How can an antibody grip a surface that mixes charged helix side chains with nonpolar patches and polar loops? Any charge it buries needs a partner, and any shape needs a complement. The target here is the glucose-like IIB component of a bacterial PTS system, and the binder is an antibody Fv.

Target: MNYESLAETILHFIGGKENVKEITYCATRLRFTLVDDSKANTATLNATKGVKGVLCRGGQYQIVIGWDVGNVYKEIIRIGNFDAVNWFQ

Starting binder: VH: EVQLQQSGAELVKPGASVKLSCTASGFTVKDFSMHWVKQRPEQGLEWIGRIFISLDSIKYDPKFQGKATITADTSSNAAYLQLSSLTSEDTAVYFCARLDPLGNYWGQGTLVTVSS VL: DIVLTQSPASLAVSLGQRATISCRASESISDDGIEELHWYQQKPGQPPKLLIYRVSYLDSGIPTRFSGSGSRTDFTLTINPVEADDVATYYCQQDGSYSYAFGGGTKLEIK

This is the structural model for those sequences.
Amino acid sequence: MNYESLAETILHFIGGKENVKEITYCATRLRFTLVDDSKANTATLNATKGVKGVLCRGGQYQIVIGWDVGNVYKEIIRIGNFDAVNWFQ
Amino acid sequence: EVQLQQSGAELVKPGASVKLSCTASGFTVKDFSMHWVKQRPEQGLEWIGRIFISLDSIKYDPKFQGKATITADTSSNAAYLQLSSLTSEDTAVYFCARLDPLGNYWGQGTLVTVSS
Amino acid sequence: DIVLTQSPASLAVSLGQRATISCRASESISDDGIEELHWYQQKPGQPPKLLIYRVSYLDSGIPTRFSGSGSRTDFTLTINPVEADDVATYYCQQDGSYSYAFGGGTKLEIK
Repeated sequence: MNYESLAETILHFIGGKENVKEITYCATRLRFTLVDDSKANTATLNATKGVKGVLCRGGQYQIVIGWDVGNVYKEIIRIGNFDAVNWFQ
Repeated sequence: EVQLQQSGAELVKPGASVKLSCTASGFTVKDFSMHWVKQRPEQGLEWIGRIFISLDSIKYDPKFQGKATITADTSSNAAYLQLSSLTSEDTAVYFCARLDPLGNYWGQGTLVTVSS
Repeated sequence: DIVLTQSPASLAVSLGQRATISCRASESISDDGIEELHWYQQKPGQPPKLLIYRVSYLDSGIPTRFSGSGSRTDFTLTINPVEADDVATYYCQQDGSYSYAFGGGTKLEIK
């Protein structure tokens, strides 16, 4: 188990690469804008080691990771080949 | 209930190839990373590689590139390990495993014996 | 490539005593204060069984007499108290870099 496997698990159970319109993160949470929210498997994601909770809030599908959320975000971007958001600019 | 059932023991000659199977029940192989691990008699564990079908991802330890080929098949719900150009150093038990944040599951192992 | 070196190769411990097993990485495996260092138990004729993940977290159903500690390059599995069921070989494993590595194993026996 590592950040790669956590990122793979999250990406698959959120509905796959094609189900992601946008991804960002802040503080302790991954924040997804999904194409189809019904493709996300919330029960499985809540059962995942390293996932502290799943919330739908403000039109986003949010996954609570913790202080190390940036490590998971980086792996999701790499695996899914998504455009990165630079939070330090 | 998650189970990984591996194919039976193999007795093979040097220079030949062998293909081992690992059939899953209780989950779909395309949804998880499937790993292969080698254990020589009375020795430690060596990671060979893994496949994640739905994310189109395959990785090998450099020591096994050219030796091992990992595949998986969603219709049979199985992962496979092919070993080529067998030598005595390939005599080992080979485990398949599902290793991820949702579980840590291992097959029973398949003994491959390479004997002239 | 990360090499994990376990010591001792084998040890014999009396029932009720403490067993301590060391795992040393050839270079630091810390990534932002996180080490993907895991411990497995393997009994003869069986596959490995996960005991501890990320240095110190017990896997589900593992007794609290197993504990892990360490950071960067030096890691320890502690079994206290040792019970008869603990006769096995113990492996450390890391997967926090581009490769997966296992330690050479430590056989635990009862005196």

All structures and outcomes come from comparing computer predictions, not from measurement. Numbering runs sequentially along each chain. Binder residues are marked heavy-chain or light-chain, and unmarked residues belong to the target. Each mutant is built on and compared with the current lead, initially the starting binder.

## Mutant 1

Does heavy-chain P101->W + light-chain E36->D strengthen the hold on the target?

Prediction: Yes, it strengthens binding. In CDR-H3, proline lies against M1, S5, L6, T48 and K49. Tryptophan gives up T48 but reaches N2 and G50, adding hydrogen bonds to S5 and the N2 backbone. The shorter acid in CDR-L1 still touches N2. The large ring plausibly fills this site better, though neither replacement is tested alone. Both enter the current lead.

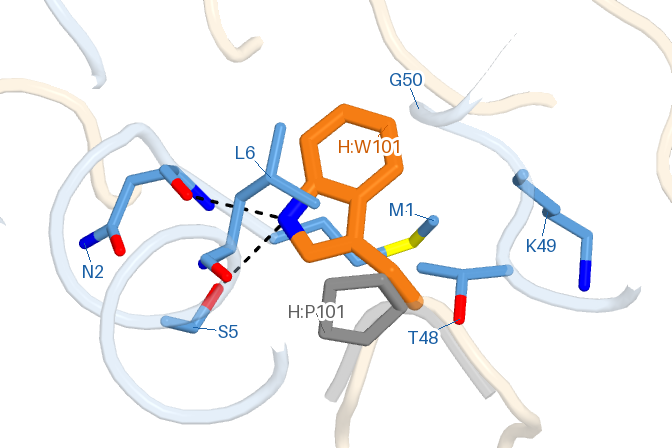
Heavy-chain P101->W near M1, N2, S5 and K49, with the old side chain gray, the new one orange and target residues blue. The close-ups each come from a single predicted structure, whose polar contacts are dashed; the text counts only contacts that most of the models share.

## Mutant 2

What does heavy-chain W101->N + light-chain D59->E do to binding?

Prediction: It impairs binding. Asparagine makes hydrogen bonds but loses N2 and G50. The longer CDR-L2 acid keeps its salt bridge to K49, while light-chain R54 loses Y3 and D68. Polar contacts may not make up for the ring's bulk. The current lead stays.

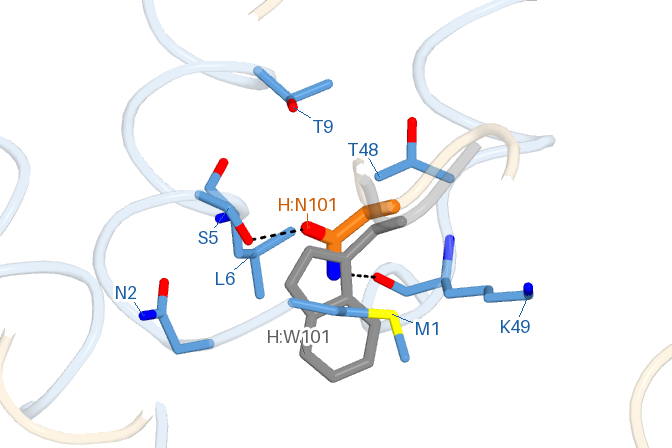
Heavy-chain W101->N near M1, S5, L6 and K49.

## Mutant 3

Should light-chain D31->Q bind worse than the current lead?

Prediction: No, it should bind better. This CDR-L1 aspartate only grazes Y3 and N71, whereas glutamine settles against Y3. A longer, neutral side chain probably suits the aromatic ring. The replacement is kept.

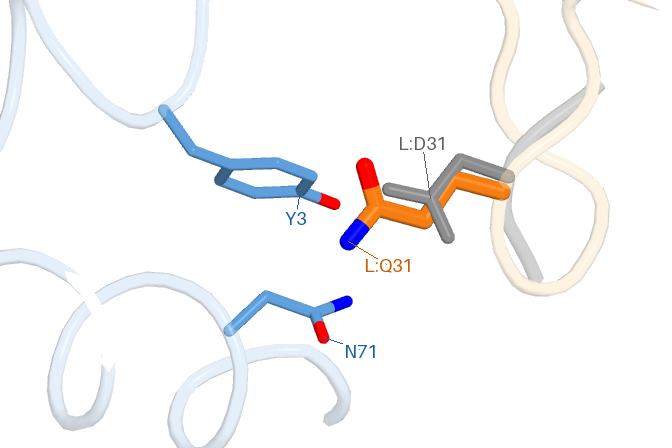
Light-chain D31->Q beside Y3 and N71.

## Mutant 4

Is heavy-chain L55->I + light-chain R54->N likely to improve, impair or maintain binding?

Prediction: It likely impairs binding severely. Beforehand, the CDR-H2 leucine touches E8 and I79, and the CDR-L2 arginine touches Y3 and pairs with D68. The mutant has no reliably modelled position on the target. Losing the charge pair is a plausible cause, and both replacements are dropped.

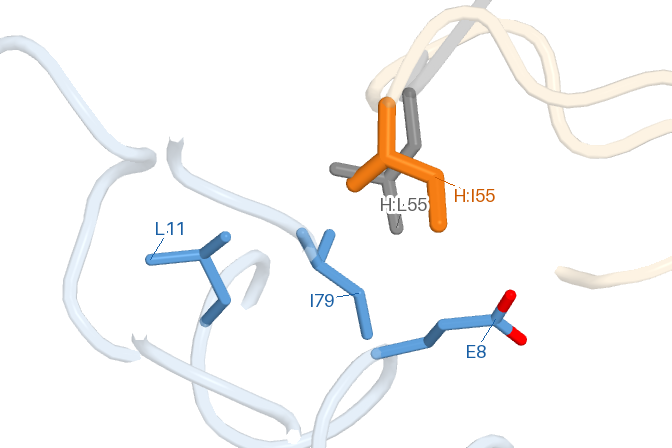
Heavy-chain L55->I near E8, L11 and I79.

## Mutant 5

Suppose heavy-chain D31->Q + light-chain Y53->S is introduced. Does binding drop?

Prediction: Yes, sharply. In CDR-H1, glutamine still touches H12 but lacks aspartate's hydrogen bond to it. In the framework, serine retains M1 but loses tyrosine's contact with K49. Either loss could outweigh a new hydrogen bond from heavy-chain S33 to E8. Neither replacement is kept.

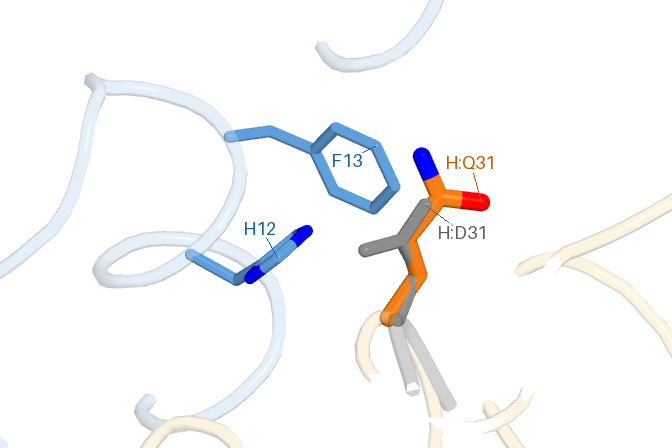
Heavy-chain D31->Q beside H12 and F13.

## Mutant 6

Does heavy-chain R50->P + light-chain R54->G tighten the grip?

Prediction: No, binding gets much weaker, and the modelled arrangement becomes uncertain. The CDR-H2 arginine bridges E4 and E8, and the CDR-L2 arginine pairs with D68. Proline and glycine offer these acids no positive charge and may also disturb the backbone. The current lead stands.

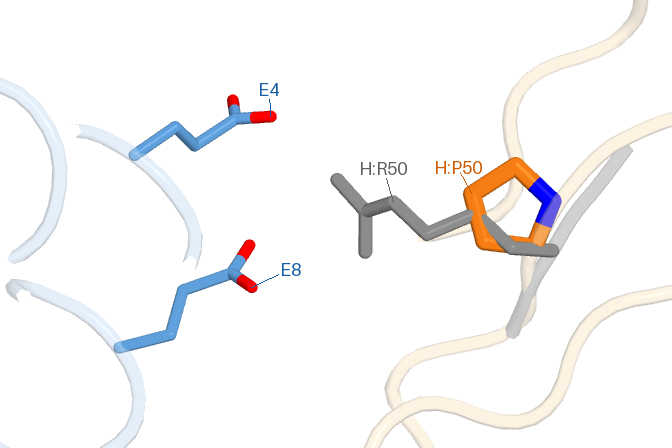
Heavy-chain R50->P near E4 and E8, with the mutant laid onto the earlier design's pose.

## Mutant 7

How does heavy-chain W101->N + light-chain Q31->Y affect binding?

Prediction: It greatly impairs binding. Tyrosine keeps Y3 and adds N71, but asparagine gives up M1, N2 and G50, and light-chain R54 again parts from Y3 and D68. The missing tryptophan is the likelier cause, although tyrosine may contribute. The pair is discarded.

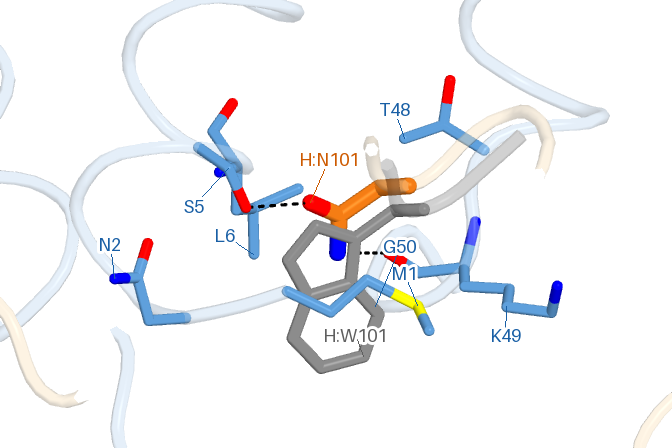
Heavy-chain W101->N near M1, N2, S5, K49 and G50.

## Mutant 8

Should light-chain Y98->F bind less well than the current lead?

Prediction: No, about the same. The CDR-L3 tyrosine rests against E4 and E75 and hydrogen-bonds to E75. Phenylalanine lacks the hydroxyl and makes no lasting contact, so these interactions apparently contribute little. The current lead keeps tyrosine.

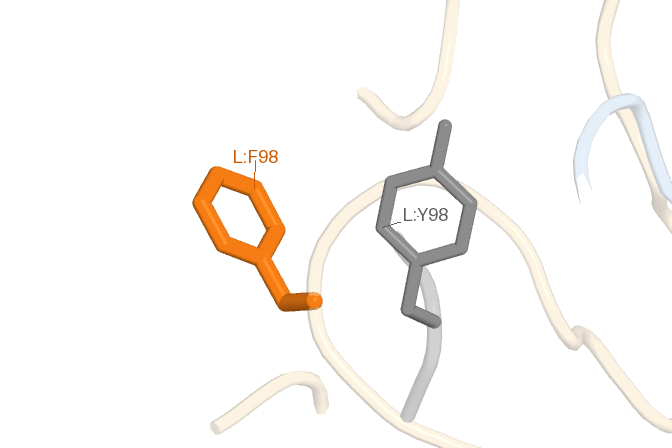
Light-chain Y98->F, with the old binder laid onto the new pose and no target residue close enough to draw.

## Mutant 9

Would you expect heavy-chain S57->T to improve, impair or maintain binding?

Prediction: It likely improves binding. This CDR-H2 serine has no consistent target contact, and threonine merely brushes E8. So small a change in contact hardly explains the gain, though the branched side chain might steady the loop. Threonine is carried forward.

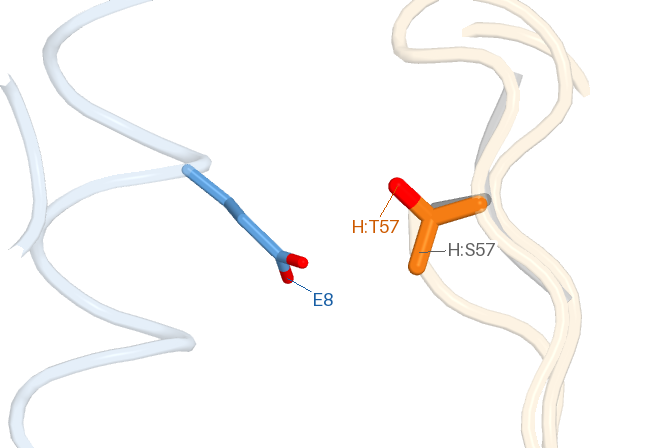
Heavy-chain S57->T beside E8.

## Mutant 10

With heavy-chain L55->I + D56->G in place, does binding fall?

Prediction: No, it rises. Leucine now touches only E8, while isoleucine also reaches L11 and H12. Neither aspartate nor glycine holds a contact, but heavy-chain S54 now meets H12 and heavy-chain T57 hydrogen-bonds to E8. Glycine may let CDR-H2 settle against the helix, though the credit cannot be divided. Both replacements are kept, and isoleucine's success here casts more suspicion on light-chain R54->N in mutant 4.

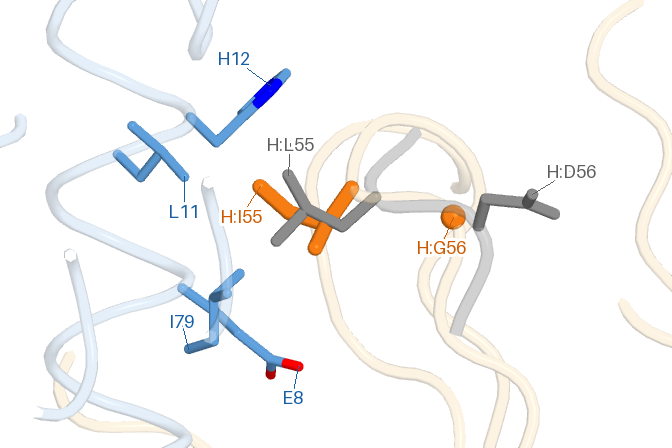
Heavy-chain L55->I + D56->G near E8, L11, H12 and I79.

## Mutant 11

Does heavy-chain F52->Y + I55->V strengthen binding?

Prediction: No, binding gets weaker. Tyrosine preserves the CDR-H2 phenylalanine's contacts with E8 and H12, but valine loses L11 and H12. Being one carbon shorter than isoleucine, it probably covers too little of the helix. Neither is adopted.

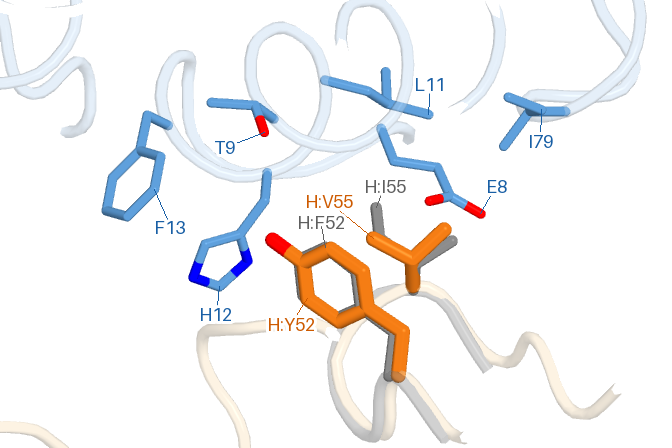
Heavy-chain F52->Y + I55->V near E8, L11 and H12.

## Mutant 12

What effect does heavy-chain G103->L have on binding?

Prediction: It impairs binding drastically. The CDR-H3 glycine only skims K49, yet with leucine no dependable complex emerges. The loop may lack room for a side chain or need glycine's backbone freedom. Glycine stays.

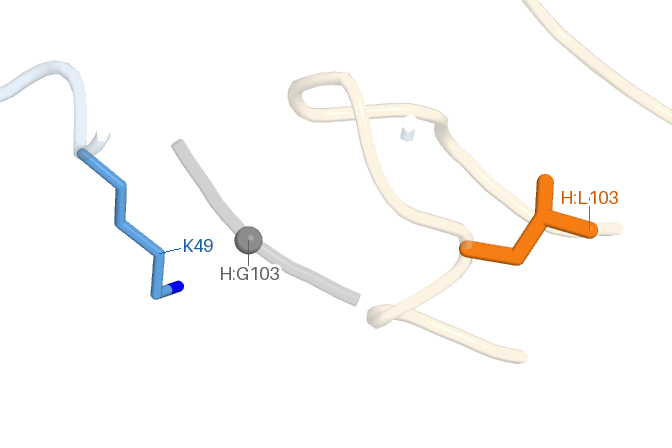
Heavy-chain G103->L near K49, with the mutant laid onto the earlier design's pose.

## Mutant 13

Should heavy-chain W101->N + light-chain Q31->D bind worse than the current lead?

Prediction: Yes, far worse. Asparagine again loses N2 and G50, aspartate has only a glancing contact with Y3, and light-chain R54 also leaves Y3. Both replacements probably cost something, since one removes the ring and the other reverses mutant 3. The current lead is unchanged.

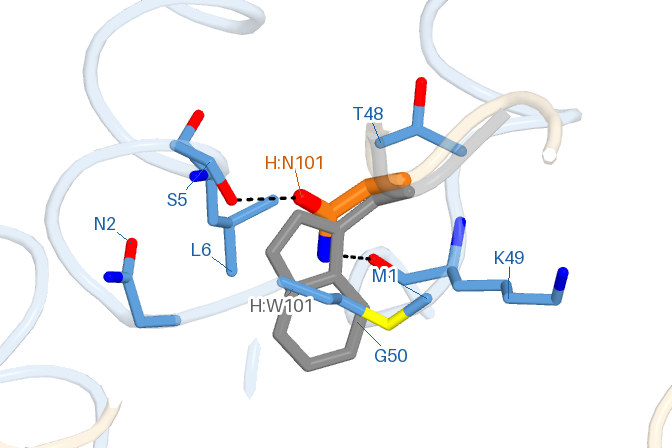
Heavy-chain W101->N near M1, N2, L6, K49 and G50.

## Mutant 14

Is light-chain Q31->H likely to improve, impair or maintain binding?

Prediction: It likely maintains binding. Histidine lies against Y3 as glutamine does, suggesting that either polar, largely uncharged side chain serves. Light-chain Y98 loses its hydrogen bond to E75 without evident cost. Glutamine is retained.

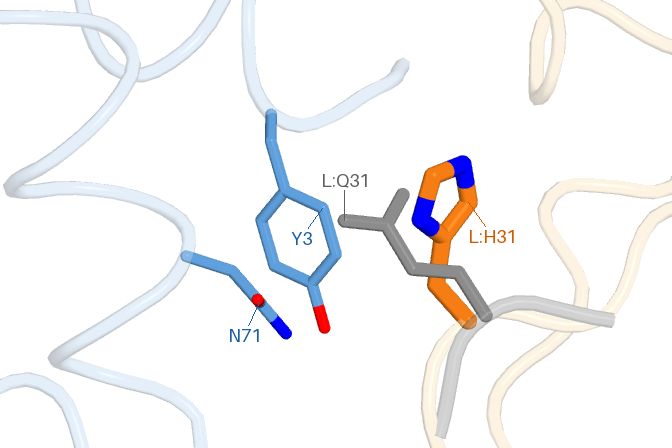
Light-chain Q31->H beside Y3 and N71.

## Mutant 15

If heavy-chain I55->V + D100->S is introduced, does binding drop?

Prediction: Yes, it drops. Valine again loses L11 and H12. At the CDR-H3 position, aspartate and serine alike scarcely reach M1, while heavy-chain L102 gains F13. The resemblance to mutant 11 points toward valine, without clearing serine. The pair is not kept.

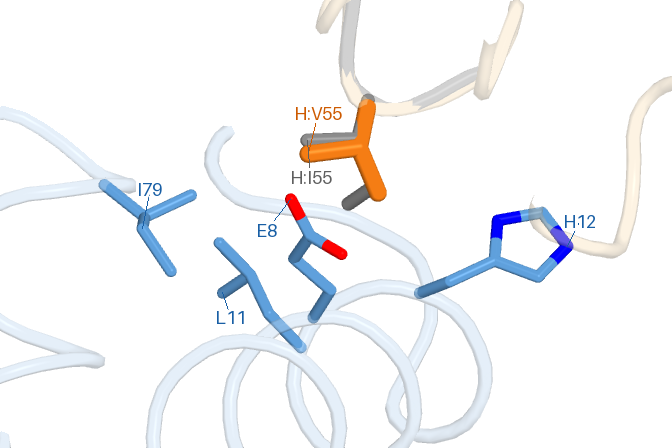
Heavy-chain I55->V near E8, L11, H12 and I79.

## The resulting design

Mutant 10 is the best overall, predicted to bind far better than the starting binder, with a confidently modelled interface. It carries heavy-chain L55->I + D56->G + S57->T + P101->W and light-chain D31->Q + E36->D.

Final binder: VH: EVQLQQSGAELVKPGASVKLSCTASGFTVKDFSMHWVKQRPEQGLEWIGRIFISIGTIKYDPKFQGKATITADTSSNAAYLQLSSLTSEDTAVYFCARLDWLGNYWGQGTLVTVSS VL: DIVLTQSPASLAVSLGQRATISCRASESISQDGIEDLHWYQQKPGQPPKLLIYRVSYLDSGIPTRFSGSGSRTDFTLTINPVEADDVATYYCQQDGSYSYAFGGGTKLEIK

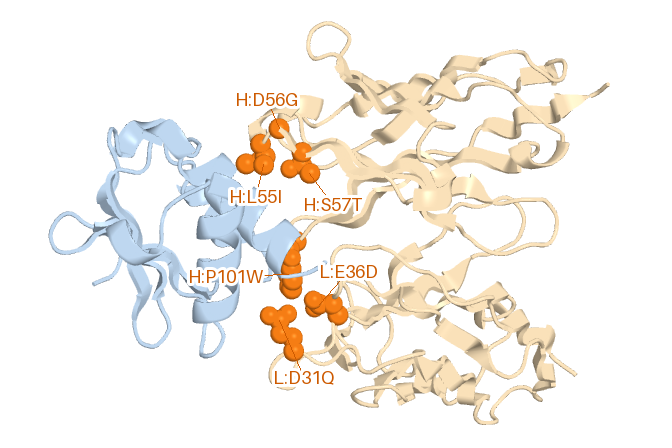
The final complex, with the target pale blue, the binder pale orange and side chains that differ from the start as orange spheres.

## What this target wants

The predictions favor a large aromatic ring at heavy-chain 101, spanning the target's N-terminus and the K49 loop, with glycine at heavy-chain 103. Along the helix bearing E8, L11 and H12, they favor heavy-chain I55, G56 and T57. Against Y3, they favor glutamine or histidine over aspartate at light-chain 31.

Evidence from paired replacements also supports keeping heavy-chain R50 and light-chain R54 opposite the target's acids, heavy-chain D31 at H12, and light-chain Y53 against K49. The hydroxyl of light-chain Y98 appears dispensable. The models consistently disfavor designs that shrink heavy-chain 101 to asparagine, shorten heavy-chain 55 to valine or remove the arginine at light-chain 54.